# Mutating a Minibinder at an Acetyltransferase Surface

A surface that mixes nonpolar side chains with charges of both signs poses a difficult problem: a binder must cover the former without stripping the latter of water and leaving them unpaired. The target here, UDP-4-amino-4,6-dideoxy-N-acetyl-beta-L-altrosamine N-acetyltransferase from Bacillota, presented such a surface to a 69-residue minibinder. All complexes were modeled, and all binding outcomes were predicted from them rather than measured.

Target sequence: MMETDRIEGNRIFLRPMRADDTKDILKWRNNPSVVRRFIYRETVTEADHLKWIREKVDTGLVKQFIITVKDTERGIGSVYLQKIDMENKTAEFGIFIGEDDENGKGLGTEALQLITKYAFEELGIGKLTLRVLEDNKAAKSVYEKNGWVIVPDDCGSVISEGKEVRILAMEKTNG

Starting binder: MKIITLREFKEKFPEEFKEIWEEAKNIGGFDMAYEEFYYQLTPFLVELKREKGVRYVLNIDEPIKEELQ

This is the structural model for those sequences.
């Protein structure tokens, strides 16, 4: 794939996701440590992902990238923008890092910063949103330190692992 | 508070289940087909509390894939 599609960071780069990434995407998304961060907690199948590519990625409703470590060129996860609305200049952010030995190294933070800059500067997005479970304290902390704020609207709760966990919505504006 | 499974929701609110599922499929959410359905359902339960006075909380510990098929 042409390097002109890459978003260069310090330790990582983001490159567009391709259909031949599907095996890695499924490995990462179905990793139990990743699955518990989502509300849908069952196995994602190849058919599910190929449908997502056809209906959302290929249509431009989703921009999805592979997070790649520069010095090893190892893919470690994915970051994406969904619900892209160019009339209102909004999009929703999502991320998962599926290689356990790469968690805790700040690479997710760098991926967040890169896709945020891309959304604001290249796509002209004025506001990004995200949804995160309240018990994901590490992600919440990263988002807050990077200028995201909690939306005060009531997004409801779920029972997860026998406990009530609130769903938080957060946003970051360009400017 | 009443804890509700997806199966119980489908039984209690079959028309709303169908509408929420169709909307989630159309507006395009997060990948893996079903995640957006849950994100559409939980605000519905918040509104139901406001309209009917009964607070439901969805139990996501239960298997769900068969309920959506």
């Amino acid at each position: 794939m042409m390097e002109t599609d890459r978003i260069e960071g310090n330790r990582i780069f983001l490159r567009p996701m391709r259909a031949d990434d599907t095996k890695d995407i499924l490995k990462w998304r179905n990793n139990p440590s990743v699955v518990r961060r989502f509300i849908y907690r069952e196995t994602v199948t190849e058919a599910d992902h190929l449908k997502w590519i056809r209906e959302k990625v290929d249509t431009g409703l989703v921009k999805q990238f592979i997070i790649t470590v520069k010095d090893t060129e190892r893919g470690i996860g994915s970051v994406y923008l969904q619900k892209i609305d160019m009339e209102n200049k909004t999009a929703e952010f999502g991320i998962f890092i599926g290689e356990d030995d790469e968690n805790g190294k700040g690479l997710g933070t760098e991926a967040l910063q890169l896709i945020t800059k891309y959304a604001f500067e290249e796509l002209g997005i004025g506001k990004l949103t995200l949804r995160v479970l309240e018990d994901n304290k590490a992600a919440k902390s990263v988002y807050e330190k990077n200028g995201w704020v909690i939306v005060p609207d009531d997004c409801g709760s779920v029972i997860s692992e026998g406990k009530e966990v609130r769903i938080l919505a957060m946003e970051k504006t360009n400017g | 508070m009443k804890i509700i499974t997806l199966r119980e929701f489908k039984e209690k609110f079959p028309e709303e289940f169908k509408e929420i599922w169709e909307e989630a499929k159309n507006i395009g959410g997060f990948d893996m087909a079903y995640e957006e359905f849950y994100y559409q359902l939980t605000p519905f339960l918040v509104e139901l509390k406001r309209e009917k006075g009964v607070r439901y909380v969805l139990n996501i510990d239960e298997p769900i894939k068969e309920e959506l098929q």

Each step was compared with the parent sequence, the best design up to that point.

## Step 1: Glu36→Tyr

Glu36→Tyr produced a large predicted loss. From the binder's third helix, Glu36 had formed salt bridges with target Lys83 and Arg131. Tyrosine merely rested against Gln82 and Lys83, and the binder shifted. A neutral ring was probably a poor substitute for a carboxylate between positive charges.

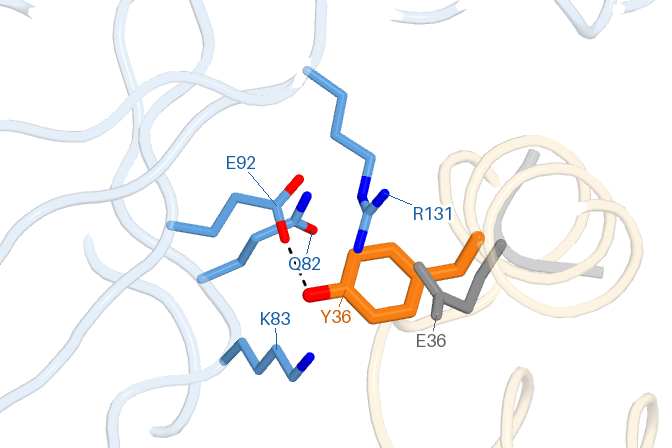
Glu36→Tyr near target Gln82, Lys83, Glu92 and Arg131, with the old side chain gray, the new one orange and target residues blue. Dashes in these pictures mark polar contacts in a single prediction; the text follows the consensus of the predictions, so the two can differ.

## Step 2: Pro43→Asp/Asn59→Asp

Pro43→Asp/Asn59→Asp was superior by the score and became the parent sequence. Neither position changed partners: helical residue 43 still grazed target Cys155, and loop residue 59 still lay against Ile159. Elsewhere, binder Asn26, Phe30 and Asp31 gained contacts with target Lys56, Asp48 and His49, respectively, while some others lapsed. Replacing proline may have steadied the third helix, but neither mutation could be credited alone.

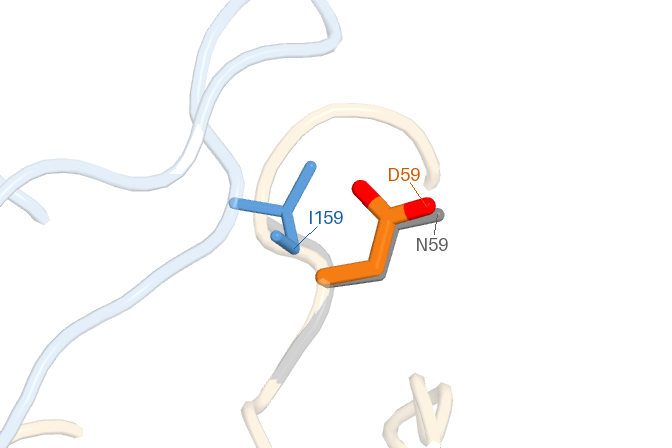
Asn59→Asp beside target Ile159.

## Step 3: Lys65→Arg

Lys65→Arg left the score essentially unchanged and was not kept. In the fourth helix, arginine preserved lysine's contacts with target Glu42 and exchanged a hydrogen bond to the Thr43 backbone for one to Tyr40. It also formed a salt bridge with Asp48, to no evident benefit.

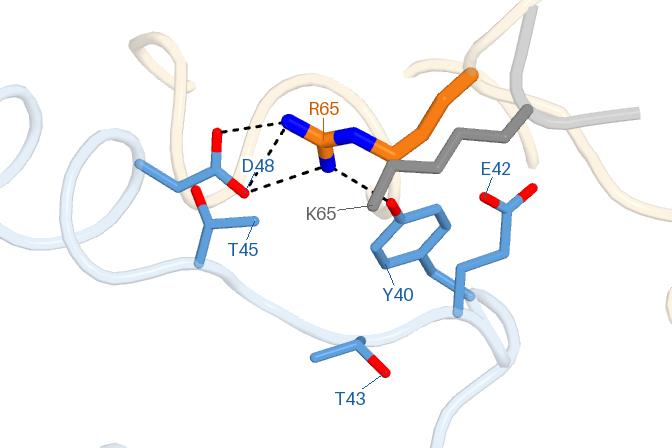
Lys65→Arg with target Tyr40, Glu42, Thr43 and Asp48.

## Step 4: Ile60→Ala/Asp61→Glu

Ile60→Ala/Asp61→Glu was computed to be neutral, so the parent sequence stood. At the start of the fourth helix, alanine gave up packing against target Ile39 and Ser160 but retained Val158 and the backbone hydrogen bond to Ile159. Glutamate, like aspartate, bonded to the backbone of Glu161 and Gly162. These surviving bonds may have mattered more than side-chain size.

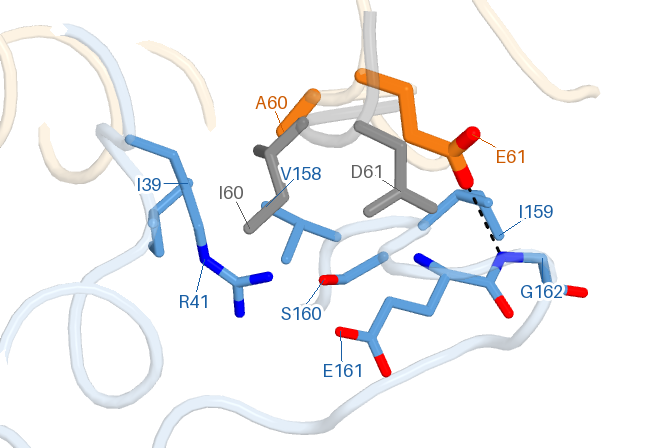
Ile60→Ala/Asp61→Glu with target Ile39 and the Val158–Gly162 segment.

## Step 5: Lys65→Glu

Lys65→Glu brought no clear predicted change and was set aside. Glutamate lost lysine's hold on target Glu42 and Thr43 and found no lasting partner, although binder Asp61 gained a salt bridge with target Arg41. With either charge tolerated, position 65 appeared to contribute little.

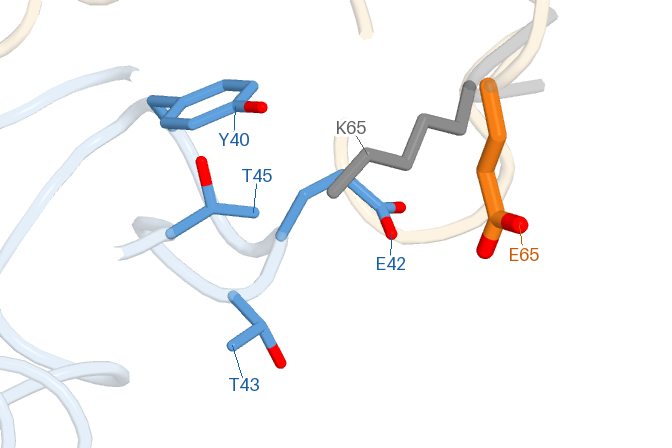
Lys65→Glu near target Tyr40, Glu42 and Thr43.

## Step 6: Pro63→Thr

Pro63→Thr gave a predicted gain and was carried forward. Proline, in the fourth helix, had only brushed target Glu42, whereas threonine packed against Ile39. The binder settled into a new position, surrendering contacts with target Asp48, Lys51 and Lys56 but gathering its own Leu6, Phe17 and Trp21 around target Tyr40. Covering that aromatic ring plausibly supplied the gain.

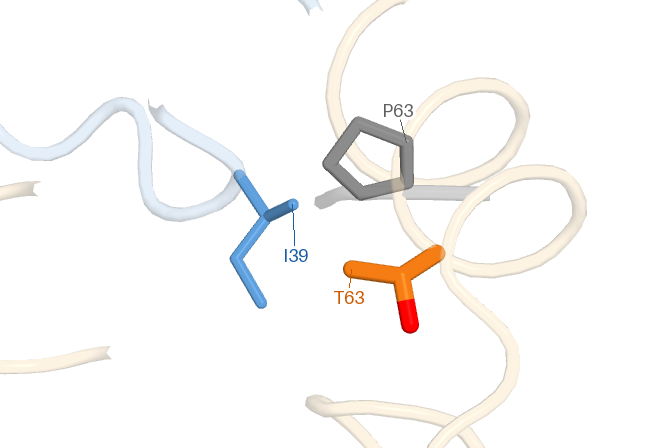
Pro63→Thr beside target Ile39, with the old binder laid onto the new pose.

## Step 7: Leu6→Asn

Leu6→Asn was far inferior by the score and was discarded. Leucine, in the first helix, had lain against target Tyr40; asparagine made no stable contact. As the binder moved, its Phe17 and Trp21 also left Tyr40. A small polar amide apparently could not sustain this hydrophobic cluster.

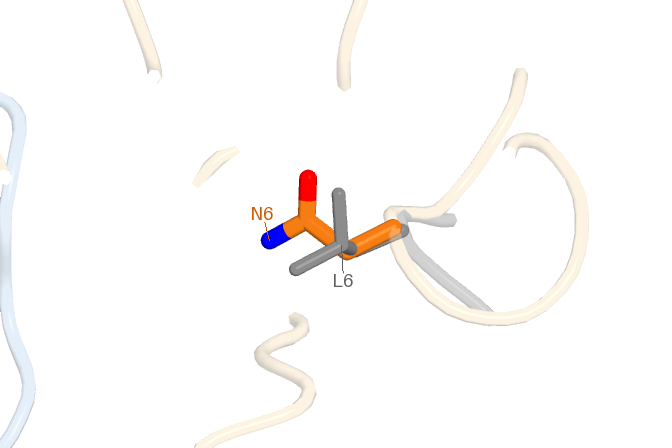
Leu6→Asn, with the old binder laid onto the new pose and no target residue close enough to draw.

## Step 8: Ile64→Val

Ile64→Val was computed to be unfavorable and was not retained. Isoleucine had reached from the fourth helix to target Arg36 and Ile39. Valine met Tyr40 instead, in a shifted complex where binder Leu6, Phe17 and Trp21 had lost that ring. The extra carbon of isoleucine seemed to help maintain the parent's orientation.

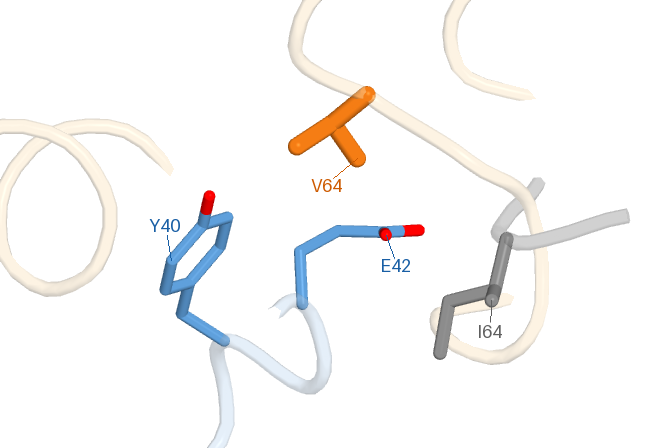
Ile64→Val near target Tyr40 and Glu42, with the old binder laid onto the new pose.

## Step 9: Phe37→Trp/Asp59→Met

A predicted loss followed Phe37→Trp/Asp59→Met, and the pair was dropped. Phe37, in the third helix, had packed against target Tyr40, but tryptophan had no steady partner. Methionine kept aspartate's contact with Ile159. The binder moved and the cluster around Tyr40 dispersed, perhaps through crowding by the larger ring, although the mutations were not tested separately.

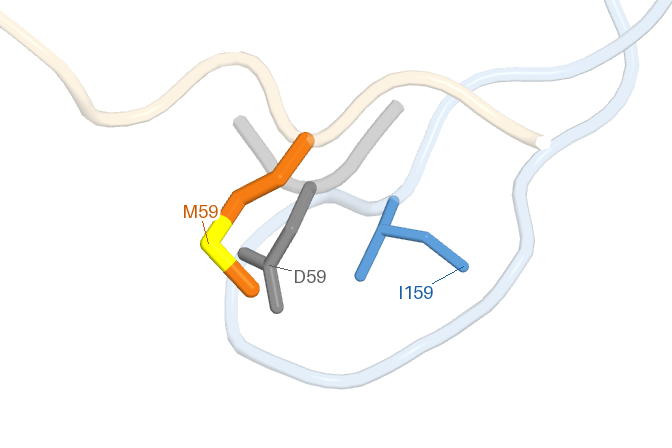
Asp59→Met beside target Ile159, with the old binder laid onto the new pose.

## Step 10: Asp31→Phe/Tyr39→Asp

Asp31→Phe/Tyr39→Asp scored about level with the parent sequence, which was retained. In a binder loop, phenylalanine gave up hydrogen bonds to target Arg29 and Gln64 while spreading across Met17, Thr22, Ile25, His49 and Trp52. In the third helix, aspartate stayed against target Arg131 but lost tyrosine's bond to its backbone and the packing on Ile167, and approached the like-charged Glu92. Added burial at one position may have offset a penalty at the other.

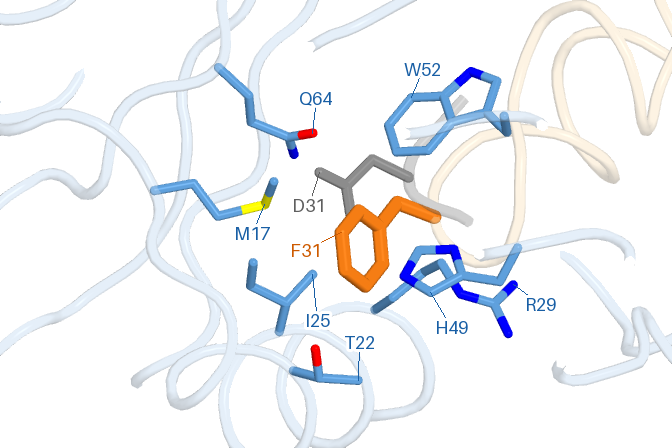
Asp31→Phe with target Met17, Thr22, Ile25, Arg29, His49, Trp52 and Gln64.

## Step 11: Glu36→Tyr

Glu36→Tyr, now in the current parent sequence, was inferior by the score and was rejected. Here glutamate had hydrogen-bonded to target Gln82 and paired with Lys83, despite lying near Glu92. Tyrosine only leaned on Lys83, and the binder shifted, breaking up the Tyr40 cluster. Relieving repulsion from Glu92 apparently did not repay the lost polar bonds.

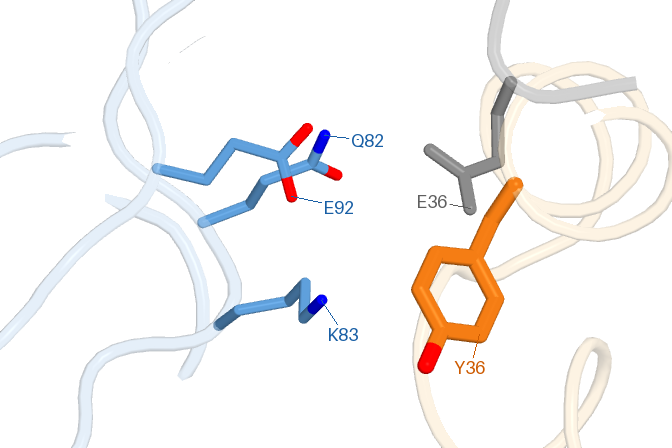
Glu36→Tyr with target Gln82, Lys83 and Glu92.

## Step 12: Glu36→Val

Glu36→Val was computed to be unfavorable, leaving the parent sequence in place. Valine scarcely reached target Gln82, offered Lys83 no charge, and the binder again moved. Since both a small and a large neutral side chain fared poorly, the missing carboxylate was a likelier cause than bulk.

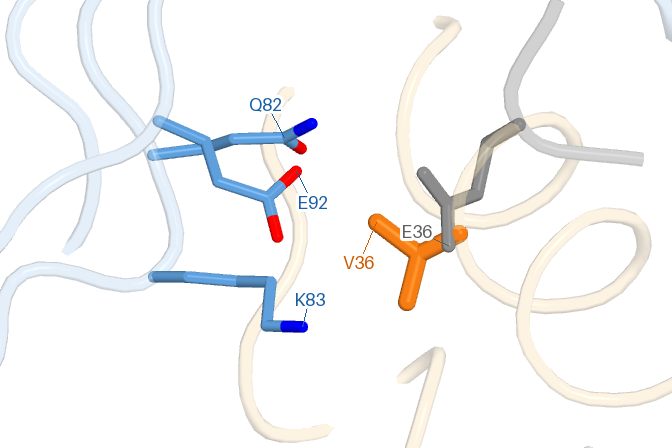
Val36 replacing Glu36 near target Gln82, Lys83 and Glu92.

## Step 13: Val57→Met

Val57→Met led to a predicted loss and was not adopted. Valine, in the binder's second strand, had covered target Ser157, Val158 and Ile159. Methionine kept Ser157 and Ile159 but traded Val158 for Glu164. A compact, β-branched residue probably suited this strand pairing better than a long, flexible one.

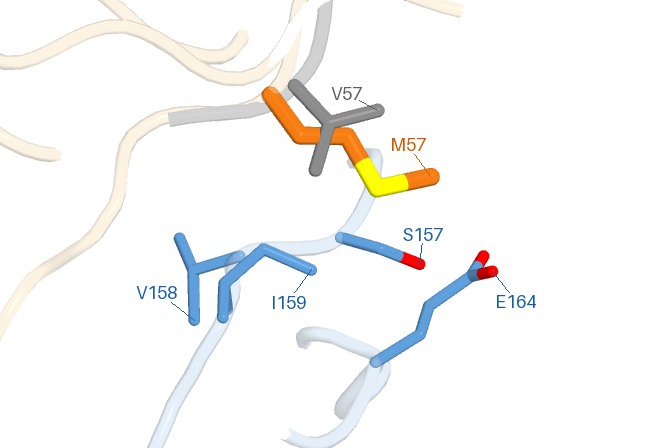
Val57→Met with target Ser157, Val158, Ile159 and Glu164.

## Step 14: Leu58→Glu/Glu67→Asp

Leu58→Glu/Glu67→Asp was far inferior by the score and was abandoned. Leu58, in the second strand, had shared a backbone hydrogen bond with target Ile159, while Glu67, in the fourth helix, had rested on Arg41. The variant could not be placed reliably on the target. A new charge may have disturbed the strand, but the shortening of residue 67 could also have contributed.

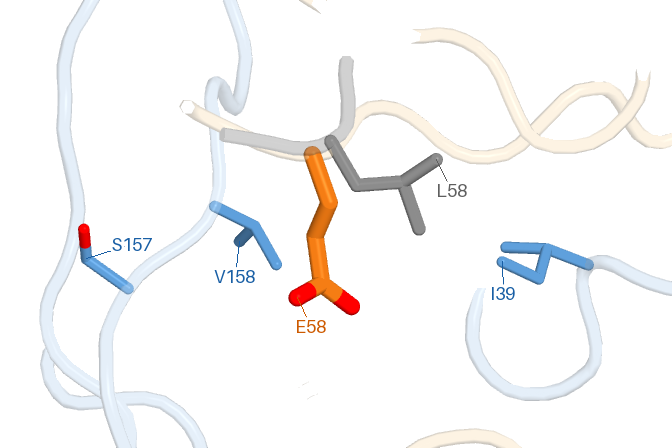
Leu58→Glu near target Ile39, Ser157 and Val158, with the variant laid onto the earlier design's pose.

## Step 15: Ile3→Lys

Ile3→Lys was computed to be favorable and became the parent sequence. From the first strand, lysine packed against target Ile159 as isoleucine had, presumably through its hydrocarbon stem. Binder Lys25, Val46 and Asp61 gained packing on target Asp154, Asp48 and Ser160, with Lys25 meeting Asp48 and Val46 meeting Asp154. The contact at position 3 did not itself explain the gain.

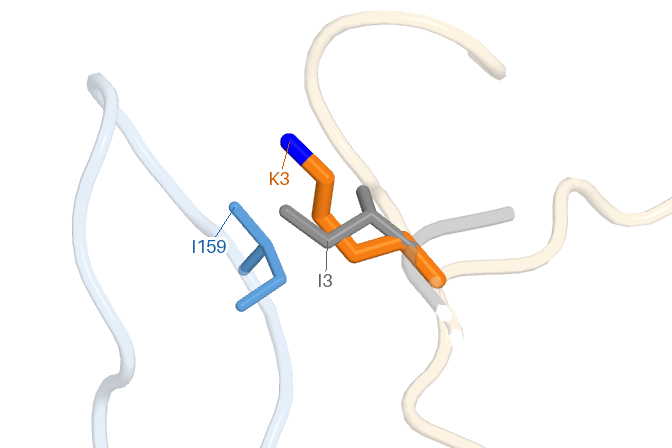
Ile3→Lys beside target Ile159.

## Step 16: Asn26→Trp/Met32→Tyr

A large predicted loss ruled out Asn26→Trp/Met32→Tyr. Residue 26, in the second helix, went from skimming the target's Lys51–Lys56 stretch to forming a backbone hydrogen bond with Lys56. Loop residue 32 left target Trp52 and Tyr80 for Lys51. The binder moved and the Tyr40 cluster came apart, suggesting that one or both bulky rings did not fit the parent's arrangement.

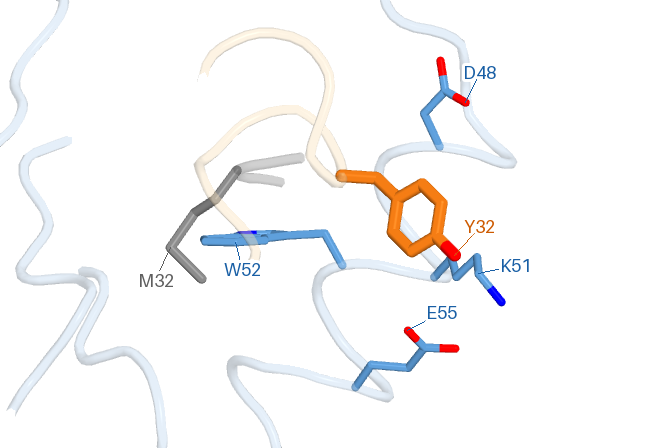
Met32→Tyr near target Asp48, Lys51, Trp52 and Glu55, with the old binder laid onto the new pose.

## Step 17: Phe30→Tyr/Glu67→Thr

Phe30→Tyr/Glu67→Thr was computed to be strongly unfavorable and was not kept. Loop residue Phe30 had nestled among target Thr22, Ile25, Leu26, Val44, Thr45 and His49; in the shifted complex, tyrosine touched only Arg29. Threonine stayed near target Ile39 and Arg41 but lost Glu67's Tyr40 contact and its salt bridge to Arg41. Either a poorly accommodated hydroxyl at position 30 or the lost charge could have been responsible.

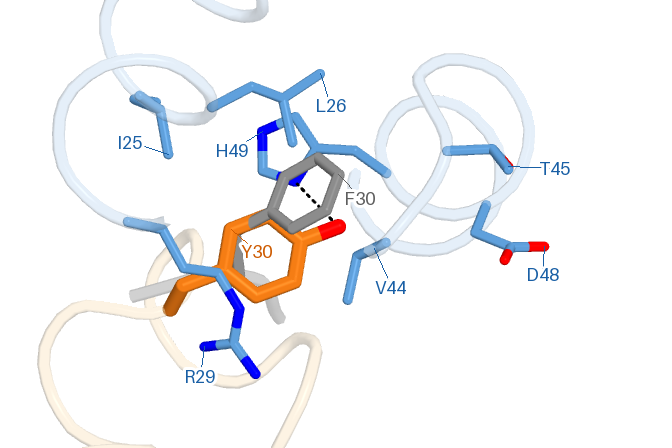
Phe30→Tyr with target Ile25, Leu26, Arg29, Val44 and His49.

## Step 18: Phe30→Gln

Phe30→Gln made no appreciable difference to the score, and the parent sequence remained. Glutamine touched less of the pocket but kept target Leu26, Val44 and His49, adding a backbone hydrogen bond to His49. The site thus seemed to require neither an aromatic ring nor a wholly nonpolar occupant.

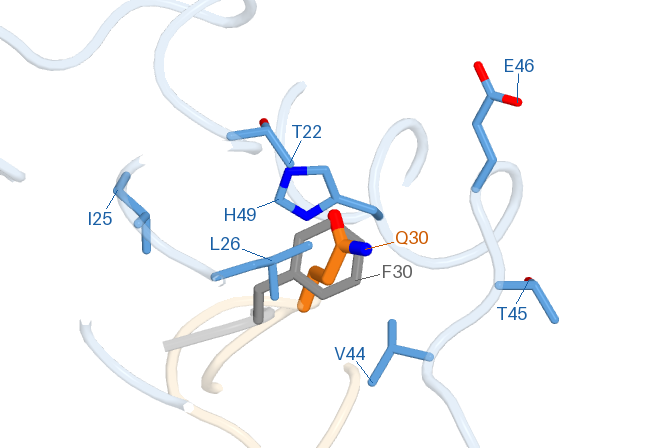
Phe30→Gln with target Thr22, Ile25, Leu26, Val44 and His49.

## The resulting design

The best design combined Ile3→Lys, Pro43→Asp, Asn59→Asp and Pro63→Thr. It was far superior to the starting binder by the score, and its interface was modeled with confidence. In this complex, binder Asp43 formed a salt bridge with target Arg131.

Final binder: MKKITLREFKEKFPEEFKEIWEEAKNIGGFDMAYEEFYYQLTDFLVELKREKGVRYVLDIDETIKEELQ

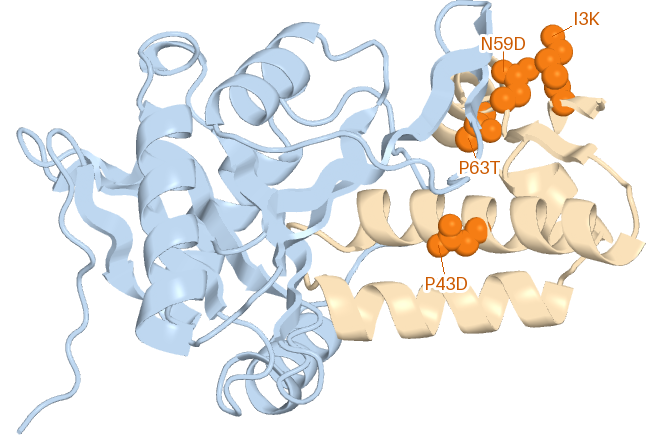
The final complex, with the target pale blue, the binder pale orange and the side chains that differ from the start as orange spheres.

## What the predictions favored

The predictions favored a hydrophobic enclosure for target Tyr40, built from binder Leu6, Phe17, Trp21 and Phe37, with Ile64 against neighboring target Ile39 and threonine rather than proline at position 63. They also favored a carboxylate at binder position 36, facing target Lys83. Along target Ser157–Ile159, the preferred arrangement was a compact valine at binder position 57, with backbone hydrogen bonds from positions 58 and 60 to Ile159.

Binder position 65 accepted either charge, position 30 accepted phenylalanine or glutamine, and lysine was preferred to isoleucine at position 3. The changes to avoid were a small polar residue at 6, a neutral one at 36, a shorter one at 64 and methionine at 57. Larger rings at 26, 32 and 37, tyrosine at 30, glutamate at 58 and replacements of Glu67 were suspect, though each was tested only in a pair. Above all, the predictions favored preserving the orientation that kept target Tyr40 covered.